# Mutating an antibody Fv against a Methylophaga magnesium transporter

The target is a magnesium transporter from Methylophaga.

Target sequence: MIFLIFTEEGLLEAAEEIEQHQASVWINPTLENNTVIENLSKAGCAISVLLDEIDANNEKAVMQALTHVESQTTDTEIYVELS

Starting Fv, numbered sequentially along each chain: VH: EVQLVQSGAEVKKPGESLKISCKGSGYDFTKYIIGWVRQMPGKGLEWMGIILPAYGFTRYSPSFQGQVTISADKSITTAYLQWSSLKASDTAMYYCARVGYLLGDYSMHWGQGTLVTVSS VL: DIVMTQTPLSSPVTLGQPASISCRSSQSLDDNPDQSSLYWLQQRPGQPPRLLIYEASNRYSGVPDRFSGSGAGTDFTLKISRVEAEDVGVYYCMQSLFWPRTFGGGTKVEIK

Structure prediction before any mutation:
């Protein structure tokens, strides 16, 4: 199971479910040093950082990020943060 | 041949629930976005929201957030638009549309529309 | 939300004459690479919409060459070089760069 997270709010809302599933998490660069991410990493969740900051209101950017994440995994369950 | 076939016209009363459908065929249902578009009588087009069935990814336009539910059933290649409590202002034509989302995919296909009439 | 403004609201045209429809967006629709996320749709009476032009200037498959799109940034134009009876309907511009996708208010093309 993969989570694609763009904002701190989205990260906080999903954190419990991410840990429970031992999920892989893809995050915006500005979230890399967030304490929630540090805790998830210590809990065994794989953390990946997107190359560019994604504005959740930019539909094309969100869809391109999703396509990129899809290309990097065989996992078919991807949760995407909604704005 | 790509086809989107929508469920038939509905006549409902305010407060009733409704779920309308859009069945896709002739393509891989999990590889495309399905969107719902509203057209009020004599008015233009409005995006309501989208779903990518592969992942259950849904996104709503702000004015429709909390007003409707968009869902899909991959096993029968069908997308849904659902109201828990209809209002008279929900009287409109509703279209589903299949749109490409991958880089370089500009394809677009439309269902025939579902007329929903809500009146007492 | 990105506001899409179409002019004119109605375009009565003599058969065989040209029609021109303008669309202006409240923000630039240019994306990277240098293309515009601007679409033109046609809705014939009693029918669903259909795609005519994608990325401002590219005709979609099966669209006659009398339809052409142009523009960039915030200003876009759809032209019909010679209006035919089957071209009667409402034409919409649509942007897909920013969520939510938004349509222009529509331009009714009719035969006078």

All structures and binding changes here come from a computational model that evaluates predicted interfaces, not from measurement.

## Heavy-chain R59L with light-chain D31E and F98T

Combining heavy-chain R59L with light-chain D31E and F98T is expected to reduce affinity relative to the template, the best design so far, which is initially the starting Fv. The mutations remove a positive charge from CDR-H2, lengthen an acidic side chain in CDR-L1 and take an aromatic ring out of CDR-L3. Neither Fv is placed reliably on the target, so contacts cannot explain the loss.

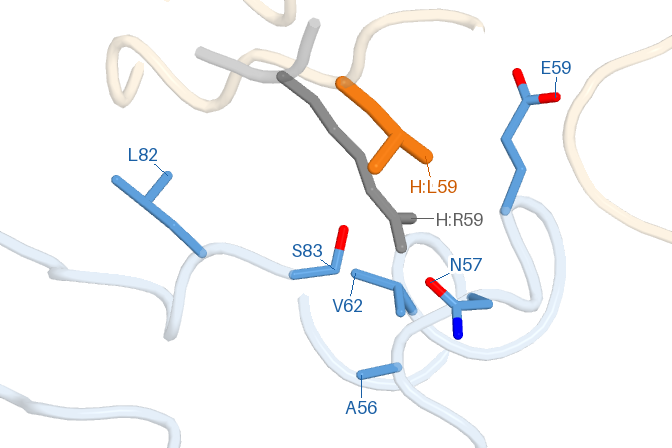
Heavy-chain R59L is shown with the old side chain in gray, the new one in orange and target residues, including A56, N57 and L82, in blue. Dashes in these pictures mark polar contacts in a single prediction; the text counts only contacts that most of the models share.

## Heavy-chain R59N

On its own, heavy-chain R59N leaves predicted affinity essentially unchanged and is not kept. A short, neutral amide replaces the long, charged arginine. With the binding orientation uncertain before and after, this says little about what the position needs in a well-defined interface.

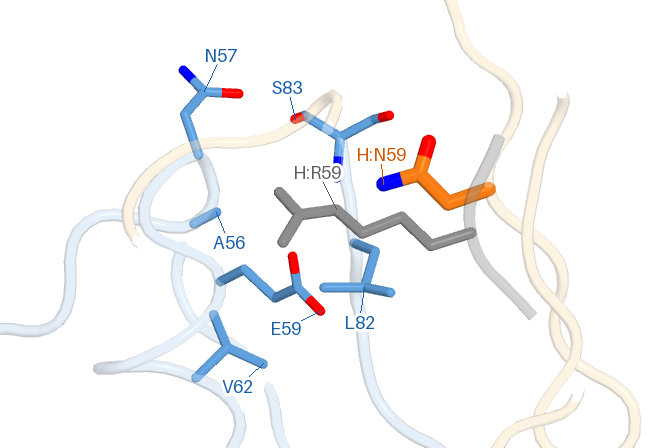
Heavy-chain R59N appears with target A56, N57, E59 and L82.

## Heavy-chain L52K with light-chain D31S and S96R

The variant carrying heavy-chain L52K and light-chain D31S and S96R ranks lower. Each mutation makes the binding loops more positive, but without a dependable model of the complex, charge is only a possible cause.

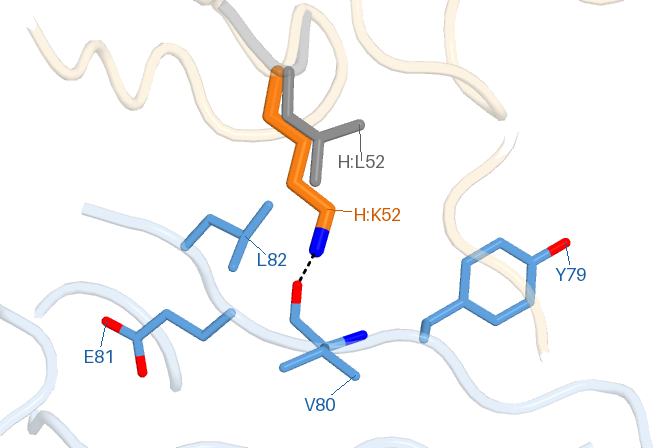
Heavy-chain L52K is drawn with target Y79, V80, E81 and L82, with the old binder superimposed on the new pose.

## Heavy-chain Y55R with light-chain D31Q

Pairing heavy-chain Y55R with light-chain D31Q is computed to be unfavorable. CDR-H2 trades an aromatic ring for a flexible cation, while CDR-L1 loses a negative charge. The docking remains unresolved, and the two effects cannot be separated.

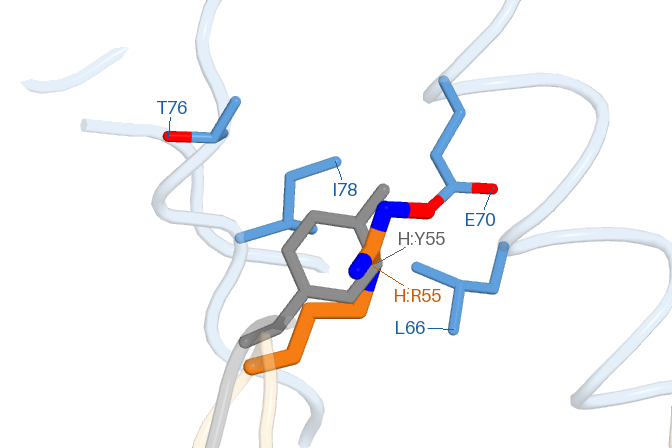
Heavy-chain Y55R is shown with target L66, E70, T76 and I78.

## Light-chain S96G and R101H

Light-chain S96G and R101H, both in CDR-L3, are together expected to reduce affinity. Glycine generally loosens a backbone, and histidine is shorter than arginine and mostly uncharged at neutral pH. There are no trustworthy contacts to show whether either property matters here.

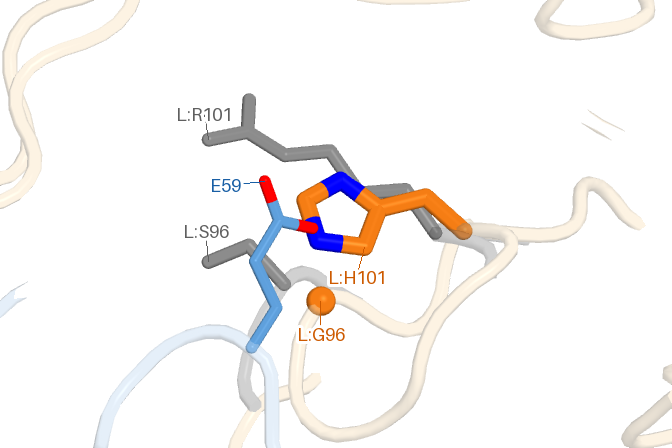
Light-chain S96G and R101H appear with target E59.

## Heavy-chain D28T with light-chain N32S

With heavy-chain D28T and light-chain N32S, the Fv ranks about level with the template, which stays in place. The mutations put small hydroxyl side chains into CDR-H1 and CDR-L1, and how the Fv meets the target is still unclear.

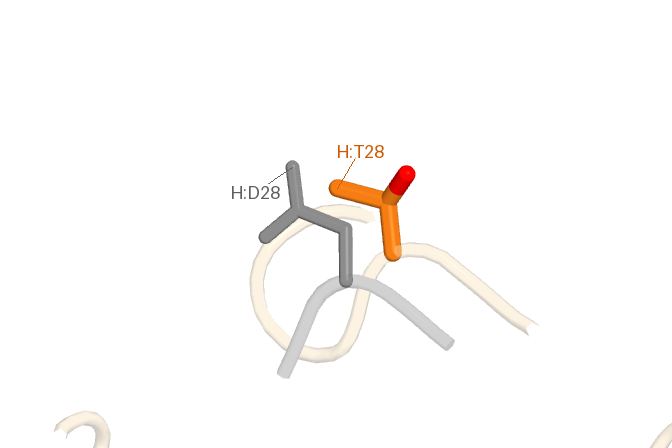
Heavy-chain D28T is shown with no target residue near enough to draw.

## Heavy-chain Y55R with light-chain E55Y and W99Q

Heavy-chain Y55R, now joined by light-chain E55Y and W99Q, ranks lower than the template. Aromatic rings leave CDR-H2 and CDR-L3, and one replaces an acid in CDR-L2. Both variants containing Y55R have lost ground, but neither isolates it or offers a reliable interface to inspect.

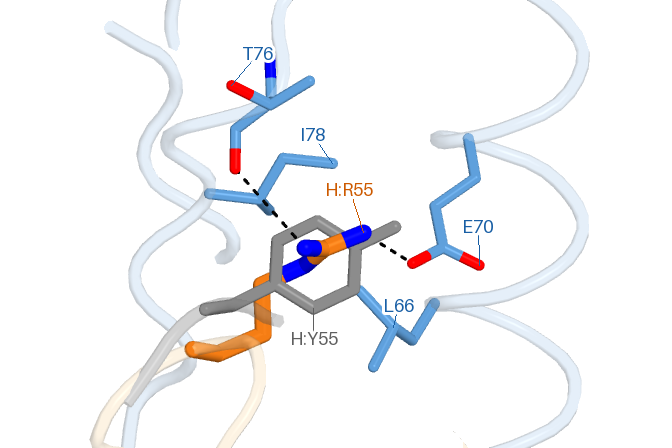
Target L66, E70, T76 and I78 are drawn with heavy-chain Y55R.

## Heavy-chain F57V and L102K

With heavy-chain F57V and L102K, the modelled interface improves greatly, and this variant becomes the template. The Fv now takes a well-defined position on the target. Heavy-chain V57 in CDR-H2 rests against target L82, a natural pairing of aliphatic side chains. Heavy-chain K102 in CDR-H3 only grazes T67 and E70 on a target helix.

The smaller valine may let its loop settle, while lysine may suit a polar, acidic edge better than leucine does. Because the mutations arrive together, the gain belongs to the pair.

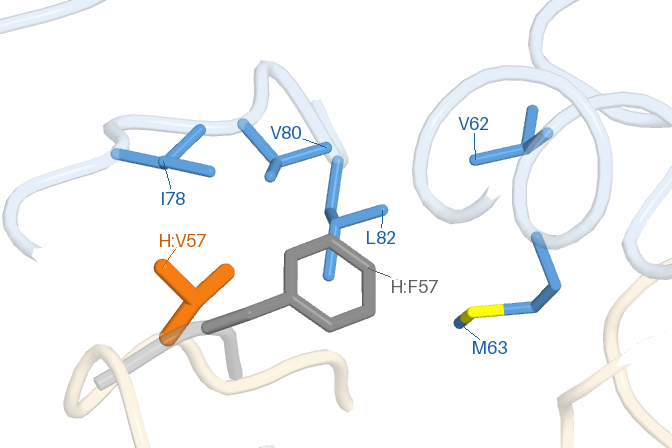
Heavy-chain F57V is shown with target V62, M63, I78, V80 and L82.

## Light-chain F98Y

Light-chain F98Y is expected to enhance affinity and is carried forward. Both the old and new CDR-L3 rings lie against target N58. The gain can be assigned to the added hydroxyl, although no new hydrogen bond accounts for it. Tyrosine plausibly suits this polar target loop by keeping the ring's packing while presenting a less oily edge.

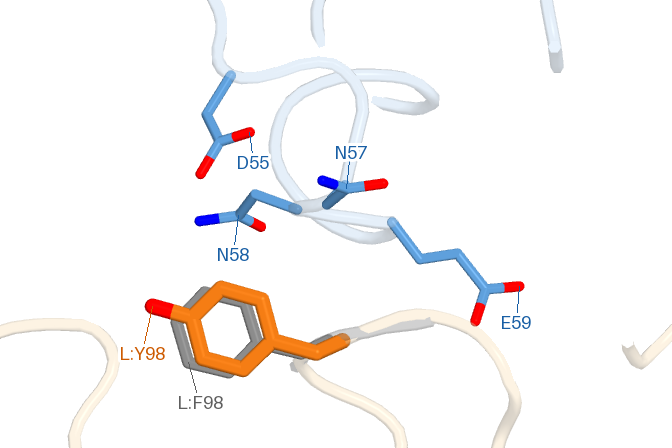
Light-chain F98Y appears with target D55, N57, N58 and E59.

## Heavy-chain D28T and V99T with light-chain L29V

Adding heavy-chain D28T and V99T and light-chain L29V is computed to be favorable, and all three enter the template. None of these positions, in CDR-H1, CDR-H3 and CDR-L1 respectively, touches the target consistently before or after. Elsewhere, heavy-chain Y55 even loses its packing against target E70. The contacts therefore do not explain the improvement, though an indirect effect on loop shape is possible.

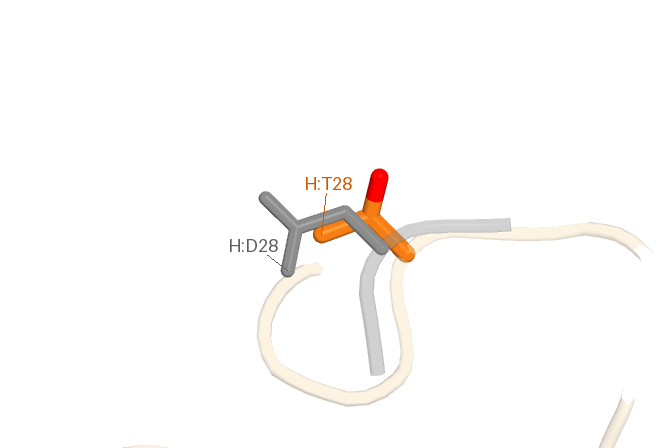
Heavy-chain D28T is shown with no target residue within drawing range.

## Heavy-chain R59L and Y106E with light-chain W99R

The modelled interface deteriorates sharply with heavy-chain R59L and Y106E and light-chain W99R. In the template, heavy-chain R59 hydrogen-bonds to target N57 and to the backbone of target A56 and L82. Leucine still leans on L82, but its side chain cannot make those bonds. Light-chain R99 keeps the backbone hydrogen bond to target N57 but loses the tryptophan's packing against target E59.

Heavy-chain E106 forms a salt bridge with target K60, which the tyrosine only brushed. Meanwhile, the unmutated heavy-chain Y101 loses its contact with target L66 and its hydrogen bond to target E70. The new charge pair apparently cannot offset such widespread losses.

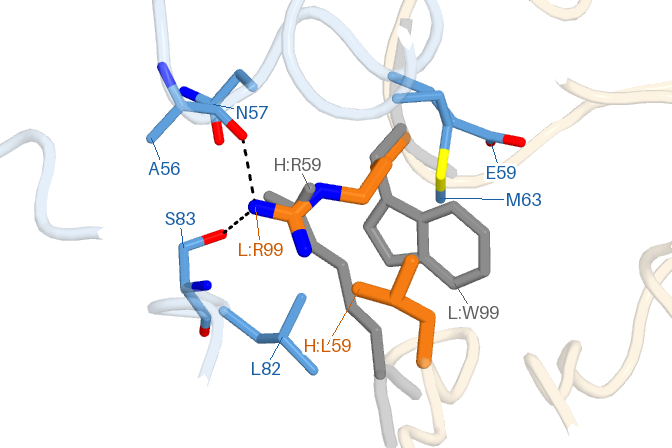
Heavy-chain R59L and light-chain W99R are drawn with target A56, N57, E59 and L82.

## Heavy-chain I33W and K102L with light-chain Y98Q

Heavy-chain I33W and K102L plus light-chain Y98Q give a variant that ranks far lower. In CDR-H1, heavy-chain W33 meets target M63 as isoleucine did, and heavy-chain L102 skims M63 instead of T67 and E70. Light-chain Q98 exchanges ring packing against target N58 for a hydrogen bond to target D55.

Although heavy-chain Y55 regains its packing with target E70, heavy-chain Y101 loses target L66. Target E59 also loses its backbone hydrogen bond with light-chain L97 and its packing with light-chain W99. The bulky new tryptophan may disturb how the Fv sits, but any of the mutations could contribute.

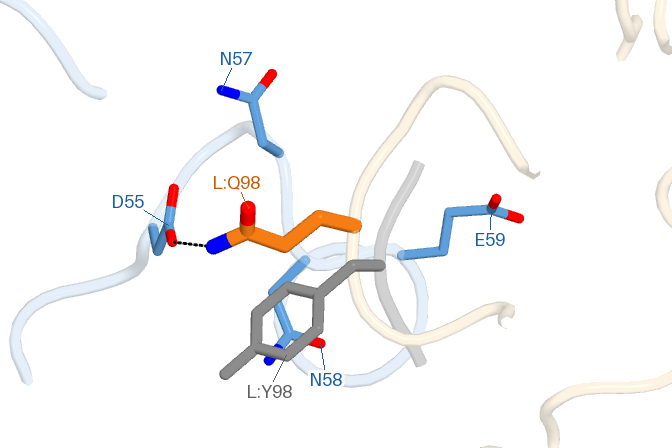
Light-chain Y98Q is shown with target D55, N57, N58 and E59.

## Heavy-chain L52I

Heavy-chain L52I is computed to be roughly neutral, so the template keeps leucine. Either isomer contacts target M63 from CDR-H2, and heavy-chain Y55 recovers its packing against target E70 without clear benefit. The flexible methionine seems to accept either branching pattern in a hydrophobic partner of this size.

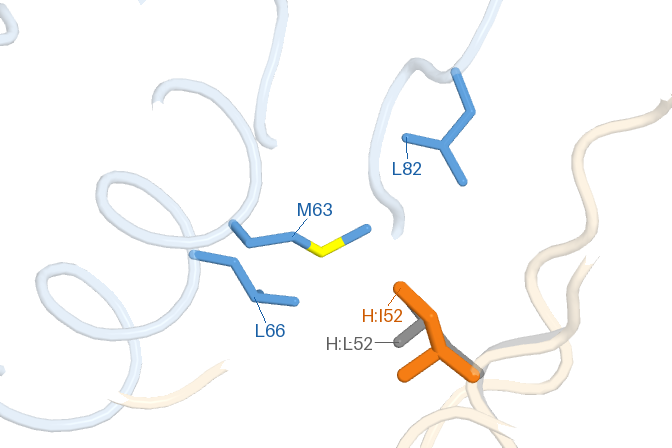
Heavy-chain L52I appears with target M63, L66 and L82.

## Heavy-chain V57F with light-chain Y98F

Restoring two starting residues through heavy-chain V57F and light-chain Y98F is expected to reduce affinity. Heavy-chain F57 reaches target M63 and V80 as well as L82, and heavy-chain Y55 gains packing with target E70 and T76. However, heavy-chain L52 loses M63, and heavy-chain R59 gives up hydrogen bonds to target N57 and the L82 backbone while picking up the S83 backbone.

The larger ring may gain contact at its neighbors' expense. Yet light-chain F98, still against target N58, undoes a mutation that was favorable alone, so the share due to V57F is uncertain.

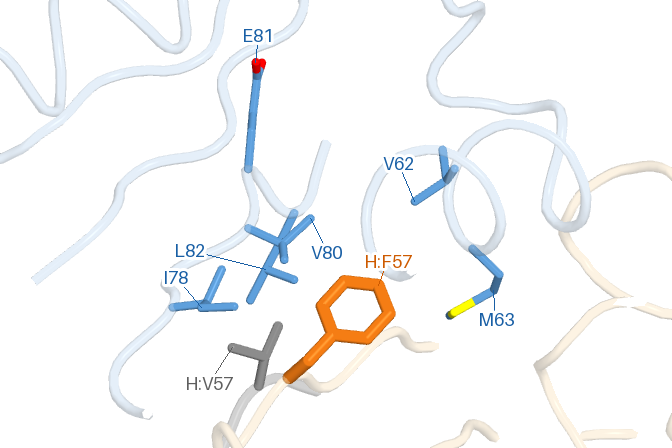
Heavy-chain V57F is drawn with target M63, I78, V80 and L82.

## Light-chain R101K

With light-chain R101K, the modelled interface deteriorates, and arginine stays. Lysine preserves the salt bridge to target E59 but not the packing against it. Target N57 gains contact with light-chain Y98 and loses its hydrogen bond with heavy-chain R59. Positive charge alone appears insufficient here, perhaps because arginine's broad, flat guanidinium group offers a surface that lysine lacks.

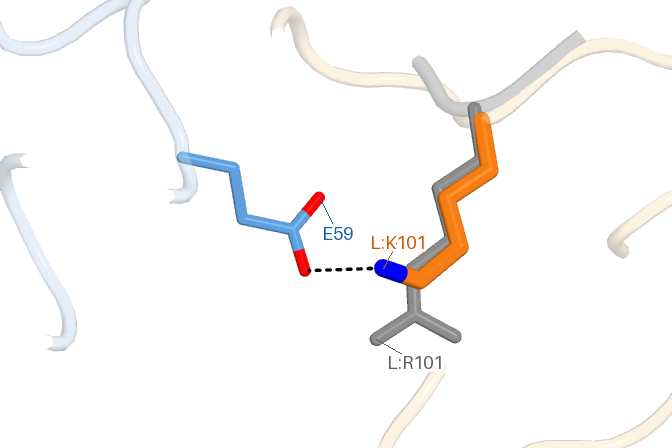
Light-chain R101K is shown with target E59.

## The final design

The best design overall carries heavy-chain D28T, F57V, V99T and L102K with light-chain L29V and F98Y. It ranks far higher than the starting Fv, and its interface is predicted with confidence.

Final Fv: VH: EVQLVQSGAEVKKPGESLKISCKGSGYTFTKYIIGWVRQMPGKGLEWMGIILPAYGVTRYSPSFQGQVTISADKSITTAYLQWSSLKASDTAMYYCARTGYKLGDYSMHWGQGTLVTVSS VL: DIVMTQTPLSSPVTLGQPASISCRSSQSVDDNPDQSSLYWLQQRPGQPPRLLIYEASNRYSGVPDRFSGSGAGTDFTLKISRVEAEDVGVYYCMQSLYWPRTFGGGTKVEIK

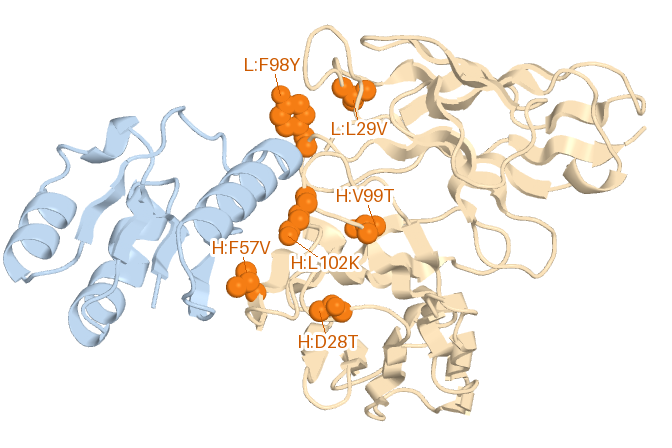
The whole final complex shows the target in pale blue, the binder in pale orange and the side chains that differ from the start as orange spheres.

## What this target wants from a binder

The predictions favor a heavy chain that covers the target's hydrophobic patch with modestly sized aliphatic side chains: I33 and leucine or isoleucine at 52 against target M63, and V57 against target L82. Heavy-chain Y55 and Y101 combine ring packing against target L66 with hydrogen bonds to target E70. In the docked arrangement, heavy-chain R59 supplies hydrogen bonds to the target's loops that leucine cannot. Heavy-chain K102 at the rim is supported only jointly with V57, and the noncontacting heavy-chain T28 and T99 and light-chain V29 only as a group.

For the target's polar stretch from N57 to K60, the predictions favor light-chain Y98 against N58, with light-chain W99 and R101 against E59. Backbone hydrogen bonds from light-chain L97 and W99 suggest that the shape of CDR-L3 matters too.

They argue against phenylalanine at light-chain 98 and lysine at light-chain 101. Less directly, they discourage extra bulk at heavy-chain 33 or 57 and replacing heavy-chain R59 or light-chain W99. Above all, they disfavor adding a salt bridge or hydrogen bond at the cost of the surrounding contacts.